The starting design is a nanobody with no settled place on its target, a transcriptional regulator from Casjensviridae. All structures and binding effects described here are computed, and none is measured.

Target: MRRDLTLDSLDSADARVRYLLRRIALMLDPPYGRLNAICEKYNWHETTVSRWQRLGCVPRDKASILHKDFNREIGFNLEDLVGDDIAE

Starting nanobody: QVQLQESGGGLVQAGGSLRLSCAASGITISSYMVAWYRQTPGKQRERIAIIRLSGRIEYVDSVKGRFTISRDDAKNTMYLQMNSLIPEDTAVYYCNLARLSDFDVLEFWGRGTQVTVSS

The two are predicted to dock like this:
Amino acid sequence: MRRDLTLDSLDSADARVRYLLRRIALMLDPPYGRLNAICEKYNWHETTVSRWQRLGCVPRDKASILHKDFNREIGFNLEDLVGDDIAE
Amino acid sequence: QVQLQESGGGLVQAGGSLRLSCAASGITISSYMVAWYRQTPGKQRERIAIIRLSGRIEYVDSVKGRFTISRDDAKNTMYLQMNSLIPEDTAVYYCNLARLSDFDVLEFWGRGTQVTVSS
């Protein structure tokens, strides 16, 4: 399976990243889905994930971690989190 | 020391045009995504235009068709052409450079330039 059908309806890298980070946050912190819950899980700085959401991209190493941990439940490609903006 | 310096802001009548420039020093912009943000008092800074590293350009709906972001890597400068201005466009405009590294975001901001659109 199976790509999340909402992802197919989103037409920008920004929208896909925002959607996925919110979905992951909701899985970690129901019912509130605070983005900071992601930072708490991985011991990342408290503003890290909100910055990614604002920029519409996640660094590949971090995206790989999230993909490994959440892909089975949400059904997305690594590129949906990386977006178009990784220089390296 | 990295610095981003905006210019080209000011007062303009509704329907008019402005071209904002942002010159970078202490950094080469070619490996960064470039963006323009704007902020009105009491609101969060909003990204209105971006050129991603892939070259893809994205705008928020409120400026699409009226604003054009561009970059000139040889001049180390980015631009925002603003046409058909409306009073709602009144804000402080900021240029932004951003690049993701392995573990974090490297980001630089300009000081901002005021754009005021009178009706």

Residues are numbered sequentially along each chain, without an antibody numbering scheme. Each round alters the incumbent, the best design so far, and is judged against it.

## Round 1: L53Y

L53Y in CDR2 makes no real predicted difference. An aromatic ring replaces an aliphatic side chain, but neither version docks convincingly, and the starting design stays.

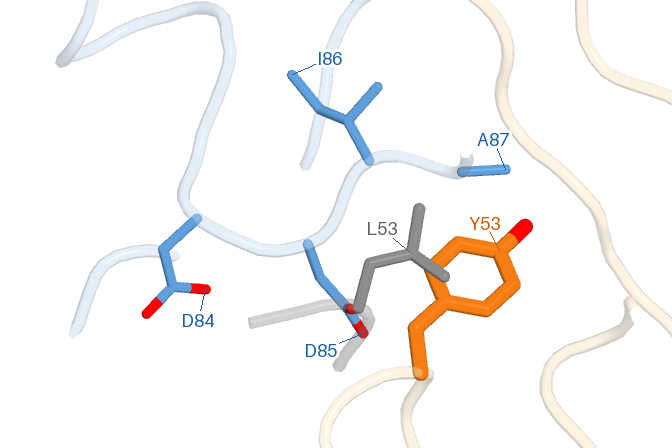
L53Y near target D84 to A87, with the old side chain gray, the new one orange and target residues blue. The close-ups each come from a single predicted structure, whose polar contacts are dashed; a bond that most other predictions lack is treated as absent in the text.

## Round 2: F103L and D104G

F103L with D104G is a predicted loss. CDR3 gives up a ring and a negative charge, and there is still no reliable pose to explain the result.

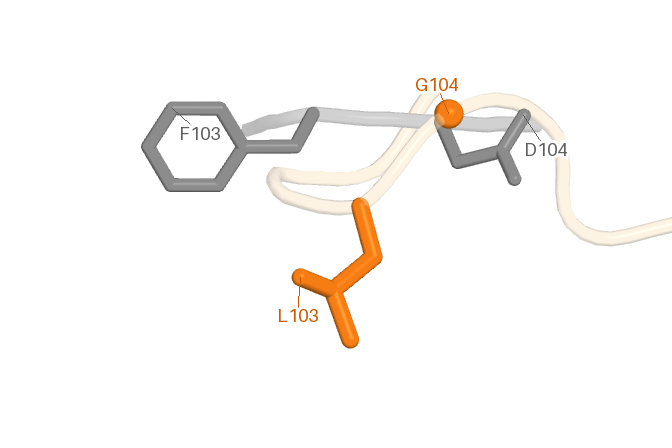
F103L and D104G, with the old binder overlaid on the new pose and no target residue close enough to draw.

## Round 3: F103Q and E107D

F103Q and E107D give a poorer predicted binder. One CDR3 position turns polar and another keeps its charge on a shorter side chain. Docking remains uncertain, so neither can be singled out.

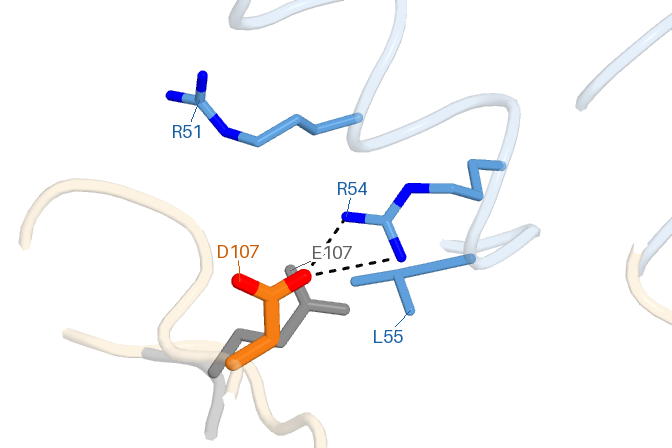
E107D near target R51, R54 and L55.

## Round 4: V105W and E107D

Pairing V105W with E107D also brings a predicted loss. Tryptophan offers CDR3 more surface to bury, yet no definite interface forms.

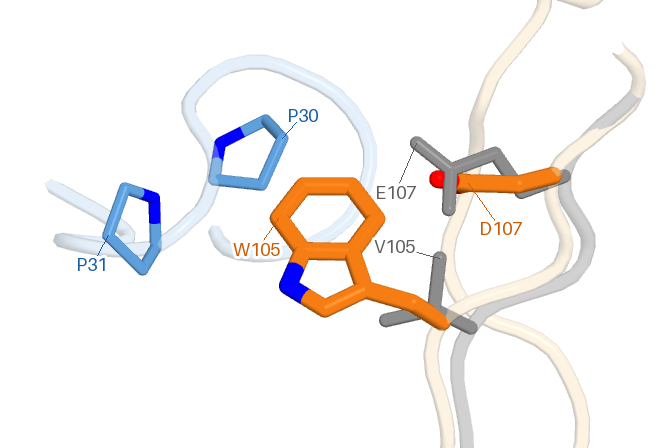
V105W and E107D near target P30 and P31, with the old binder overlaid on the new pose.

## Round 5: S54N and E107Q

With S54N and E107Q, the nanobody is a poorer predicted binder. CDR2 gains an amide and CDR3 loses an acid, leaving no dependable contacts to interpret.

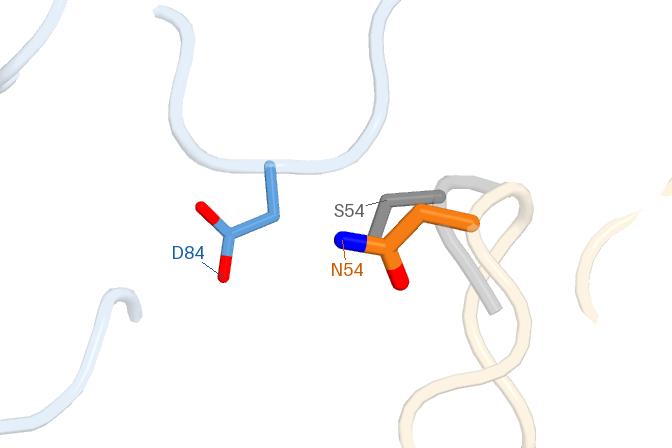
S54N near target D84.

## Round 6: S101L

S101L is a predicted loss. The small, polar serine seems to suit this CDR3 position better than leucine, though without a trustworthy pose the reason is unclear.

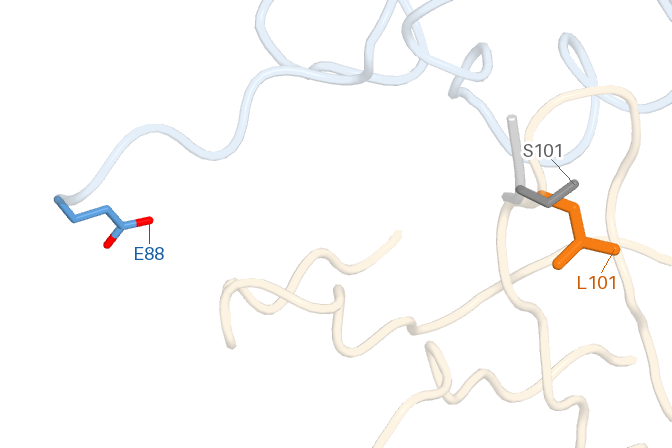
S101L near target E88.

## Round 7: S31K and D102Y

S31K and D102Y deliver a predicted gain and become the new incumbent. The nanobody now has a defined pose. In CDR3, Y102 rests against the target's helical residues R60 and D61, and its backbone hydrogen-bonds to theirs. Replacing aspartate may remove repulsion from D61 while adding a broad packing surface.

K31, in CDR1, makes no lasting contact. That points toward Y102 as the source of the gain, but the changes are not tested separately.

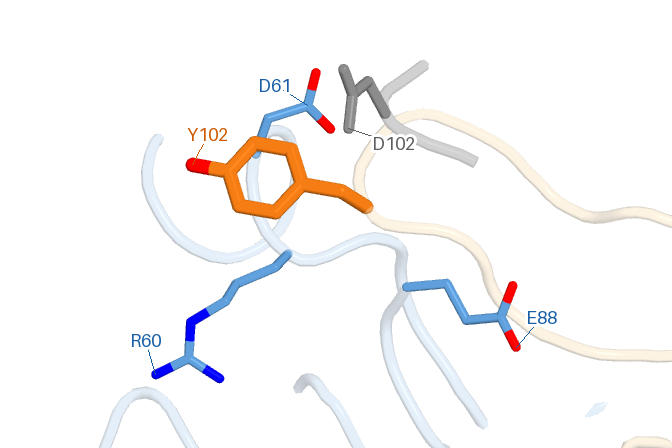
D102Y near target R60, D61 and E88.

## Round 8: S54Y and D104S

S54Y plus D104S makes a poorer predicted binder. In the incumbent, S54 hydrogen-bonds to target D84, while D104 only grazes target R51 and P59. The variant loses its clear pose, perhaps because tyrosine is too bulky to take over serine's bond, although D104S may contribute.

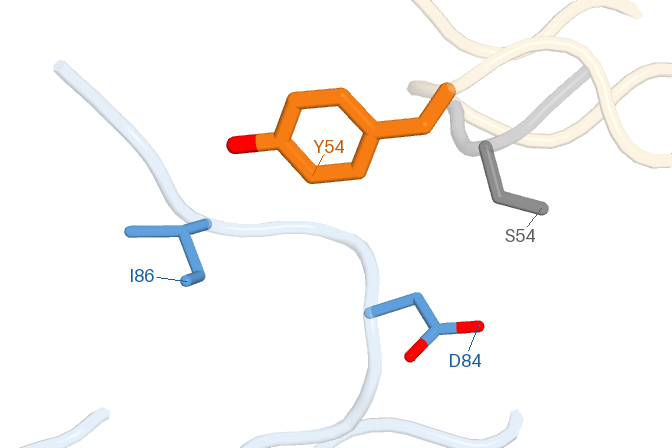
S54Y near target D84 and I86.

## Round 9: L100M and D104N

L100M and D104N leave predicted binding about level, so the incumbent stays. In CDR3, M100 keeps leucine's contacts with the target loop C57, V58 and P59, and trades D85 for I86. N104 stays peripheral, brushing target P59.

The backbone of binder L53 gains a hydrogen bond to target D85, but binder A98 and V105 lose their packing against target L55 and P59, respectively. These shifts may cancel out.

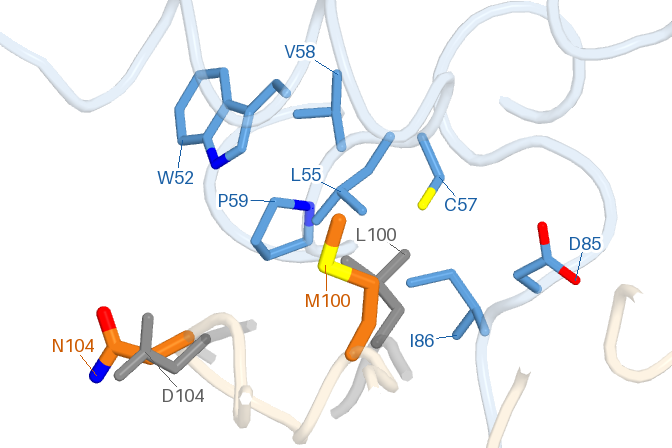
L100M and D104N, with target L55, C57 to P59, D85 and I86 among the residues drawn.

## Round 10: R52L and Y102G

R52L with Y102G causes a large predicted loss. R52, in CDR2, forms a salt bridge with target D14 and a hydrogen bond to the backbone of target L55, despite lying near the positive R18. Leucine's side chain can do neither, and glycine at 102 removes the ring that lay against target R60 and D61. With both anchors altered, the pose becomes uncertain.

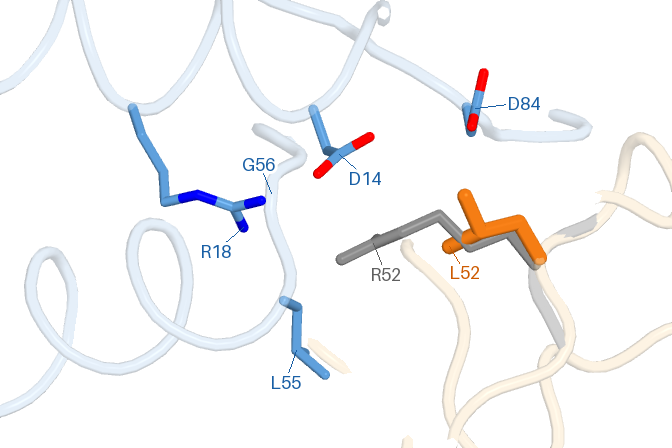
R52L overlaid on the earlier pose, near target D14, R18, L55, G56 and D84.

## Round 11: S101G and Y102G

S101G and Y102G produce a far poorer predicted binder, again without a settled pose. S101 only skims target P59 and R60, so losing the Y102 ring is the likelier cause. Adjacent glycines may also loosen the backbone that pairs with target R60 and D61.

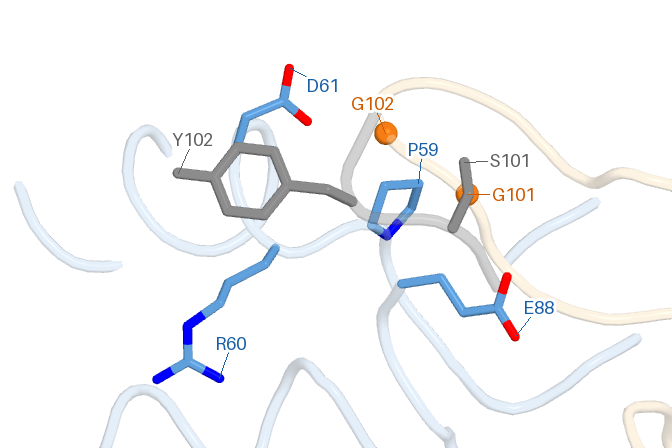
S101G and Y102G overlaid on the earlier pose, near target P59, R60, D61 and E88.

## Round 12: E58S

E58S is roughly neutral in the prediction and is not kept. In CDR2, E58 sits close to target D14, one negative charge beside another. Serine ends that pairing but finds no steady partner, and binder A98 loses contact with target L55. Removing the charge appears insufficient by itself.

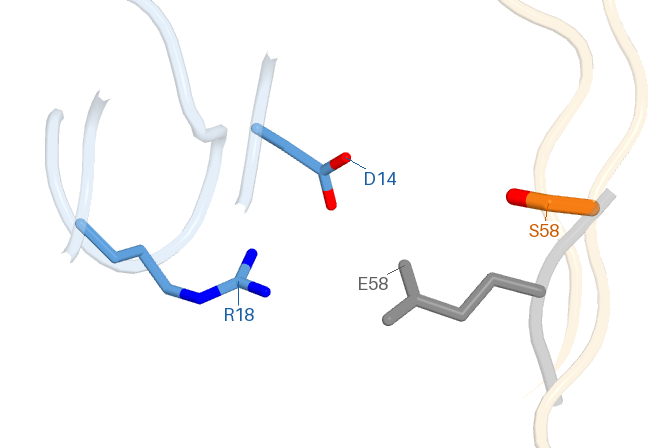
E58S near target D14 and R18.

## Round 13: R56L and Y102H

R56L and Y102H amount to a predicted loss. Leucine cannot keep the salt bridge from R56, in CDR2, to target D14, and histidine offers target R60 and D61 a smaller ring. Either could explain why docking becomes unreliable.

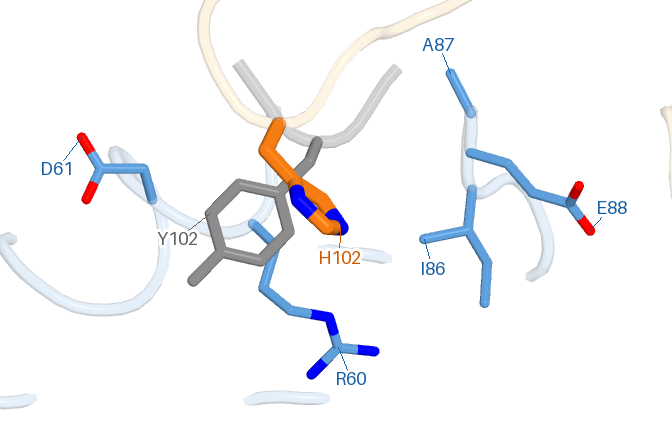
Y102H near target R60, D61 and I86 to E88.

## Round 14: R52L and E58M

Combining R52L with E58M gives a large predicted loss, and the pose slips away even with Y102 intact. Since E58 could become serine harmlessly, suspicion falls on the missing R52 bonds to target D14 and L55, though methionine may carry its own cost.

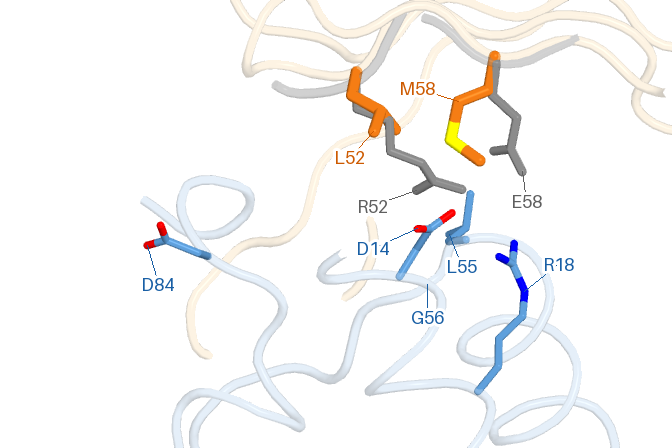
R52L and E58M near target D14, R18, L55, G56 and D84.

## Round 15: L100V

L100V yields a large predicted gain and takes over as incumbent. Valine keeps the contacts with target C57, V58 and P59, gives up D85, and adds L55 and I86. Its backbone also hydrogen-bonds to that of target A87.

Elsewhere, the backbone of binder L53 bonds to target D85, and framework R47 is no longer close to the like-charged target R18. Binder F103 and V105 lose packing against target D61 and L55, respectively.

The methionine variant also gained the I86 contact and the L53 bond, without benefit. Valine's advantage may be its short, beta-branched side chain, which favors an extended backbone and could let the target's tail come close enough to pair.

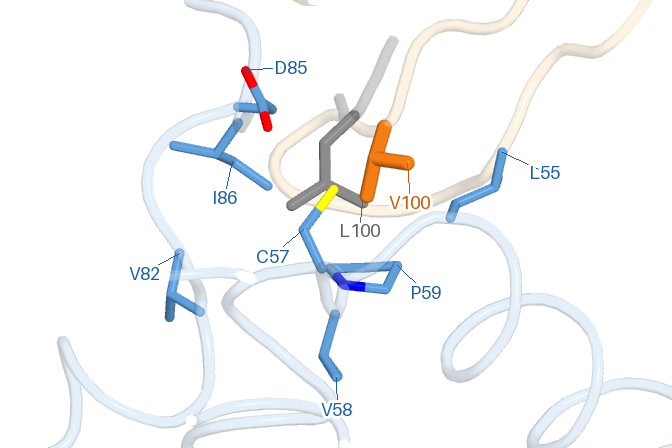
L100V near target L55, C57 to P59, V82, D85 and I86.

## Round 16: S101T and E107L

With S101T and E107L, the design is a much poorer predicted binder and has no clear pose. S101 makes only glancing contacts with target P59, R60, I86 and A87, whereas E107 forms salt bridges with the target's helical R51 and R54. Losing that acid is the more plausible cause, although threonine is not tested alone.

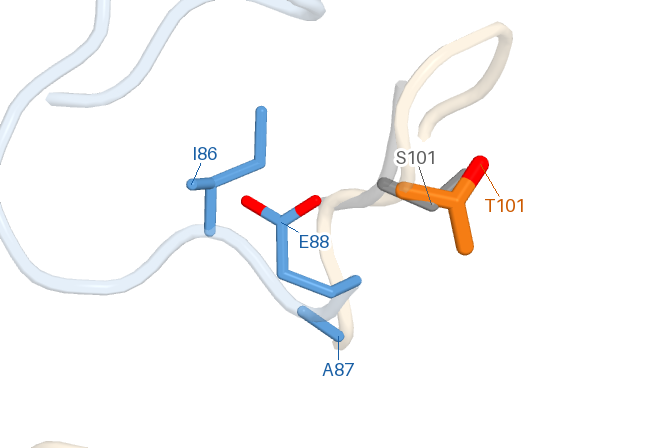
S101T near target I86, A87 and E88.

## Round 17: E58Q and F103S

E58Q and F103S make a better predicted binder, and both are kept. Q58 hydrogen-bonds to target D14, replacing a like-charge pairing with a bond that serine did not make. S103 retains the backbone hydrogen bond to target K62, so that contact needs no ring. Binder V100 loses touch with target L55. The new amide bond is an appealing explanation, but neither change is isolated.

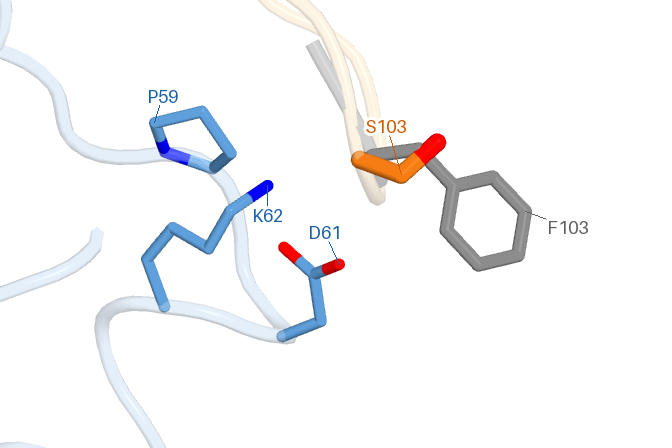
F103S near target P59, D61 and K62.

## What this target wants

The best design carries S31K, E58Q, L100V, D102Y and F103S. It is a far better predicted binder than the start, with a confidently modelled interface.

Final nanobody: QVQLQESGGGLVQAGGSLRLSCAASGITISKYMVAWYRQTPGKQRERIAIIRLSGRIQYVDSVKGRFTISRDDAKNTMYLQMNSLIPEDTAVYYCNLARVSYSDVLEFWGRGTQVTVSS

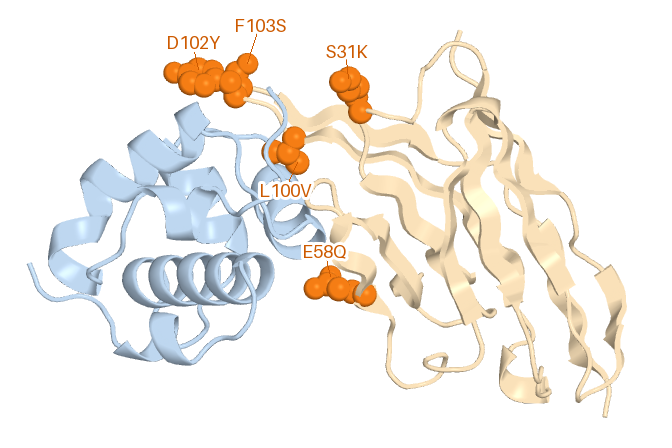
The final complex, with the target pale blue, the nanobody pale orange and side chains that differ from the start as orange spheres.

In CDR3, the predictions favor a compact, branched hydrophobic residue at 100, meeting target C57, P59 and I86 and pairing its backbone with A87. They favor tyrosine at 102 against target R60 and D61, and glutamate at 107 facing target R54. Serine suffices at 103, while binder A98 and V105 add packing against target L55 and P59, respectively.

In CDR2, they favor hydrogen-bond donors facing the target's acids. Binder R52 bridges D14 and D85, R56 bridges D14 and D84, S54 bonds to D85, and neutral Q58 bonds to D14. Framework Y37 and R47 add hydrogen bonds to target R54.

The changes to avoid are leucine in place of the charges at 52, 56 or 107, glycine at 102, and extra bulk at 54 or 101. Most of these warnings come from paired changes, so they are less certain than the predicted benefit of valine at 100.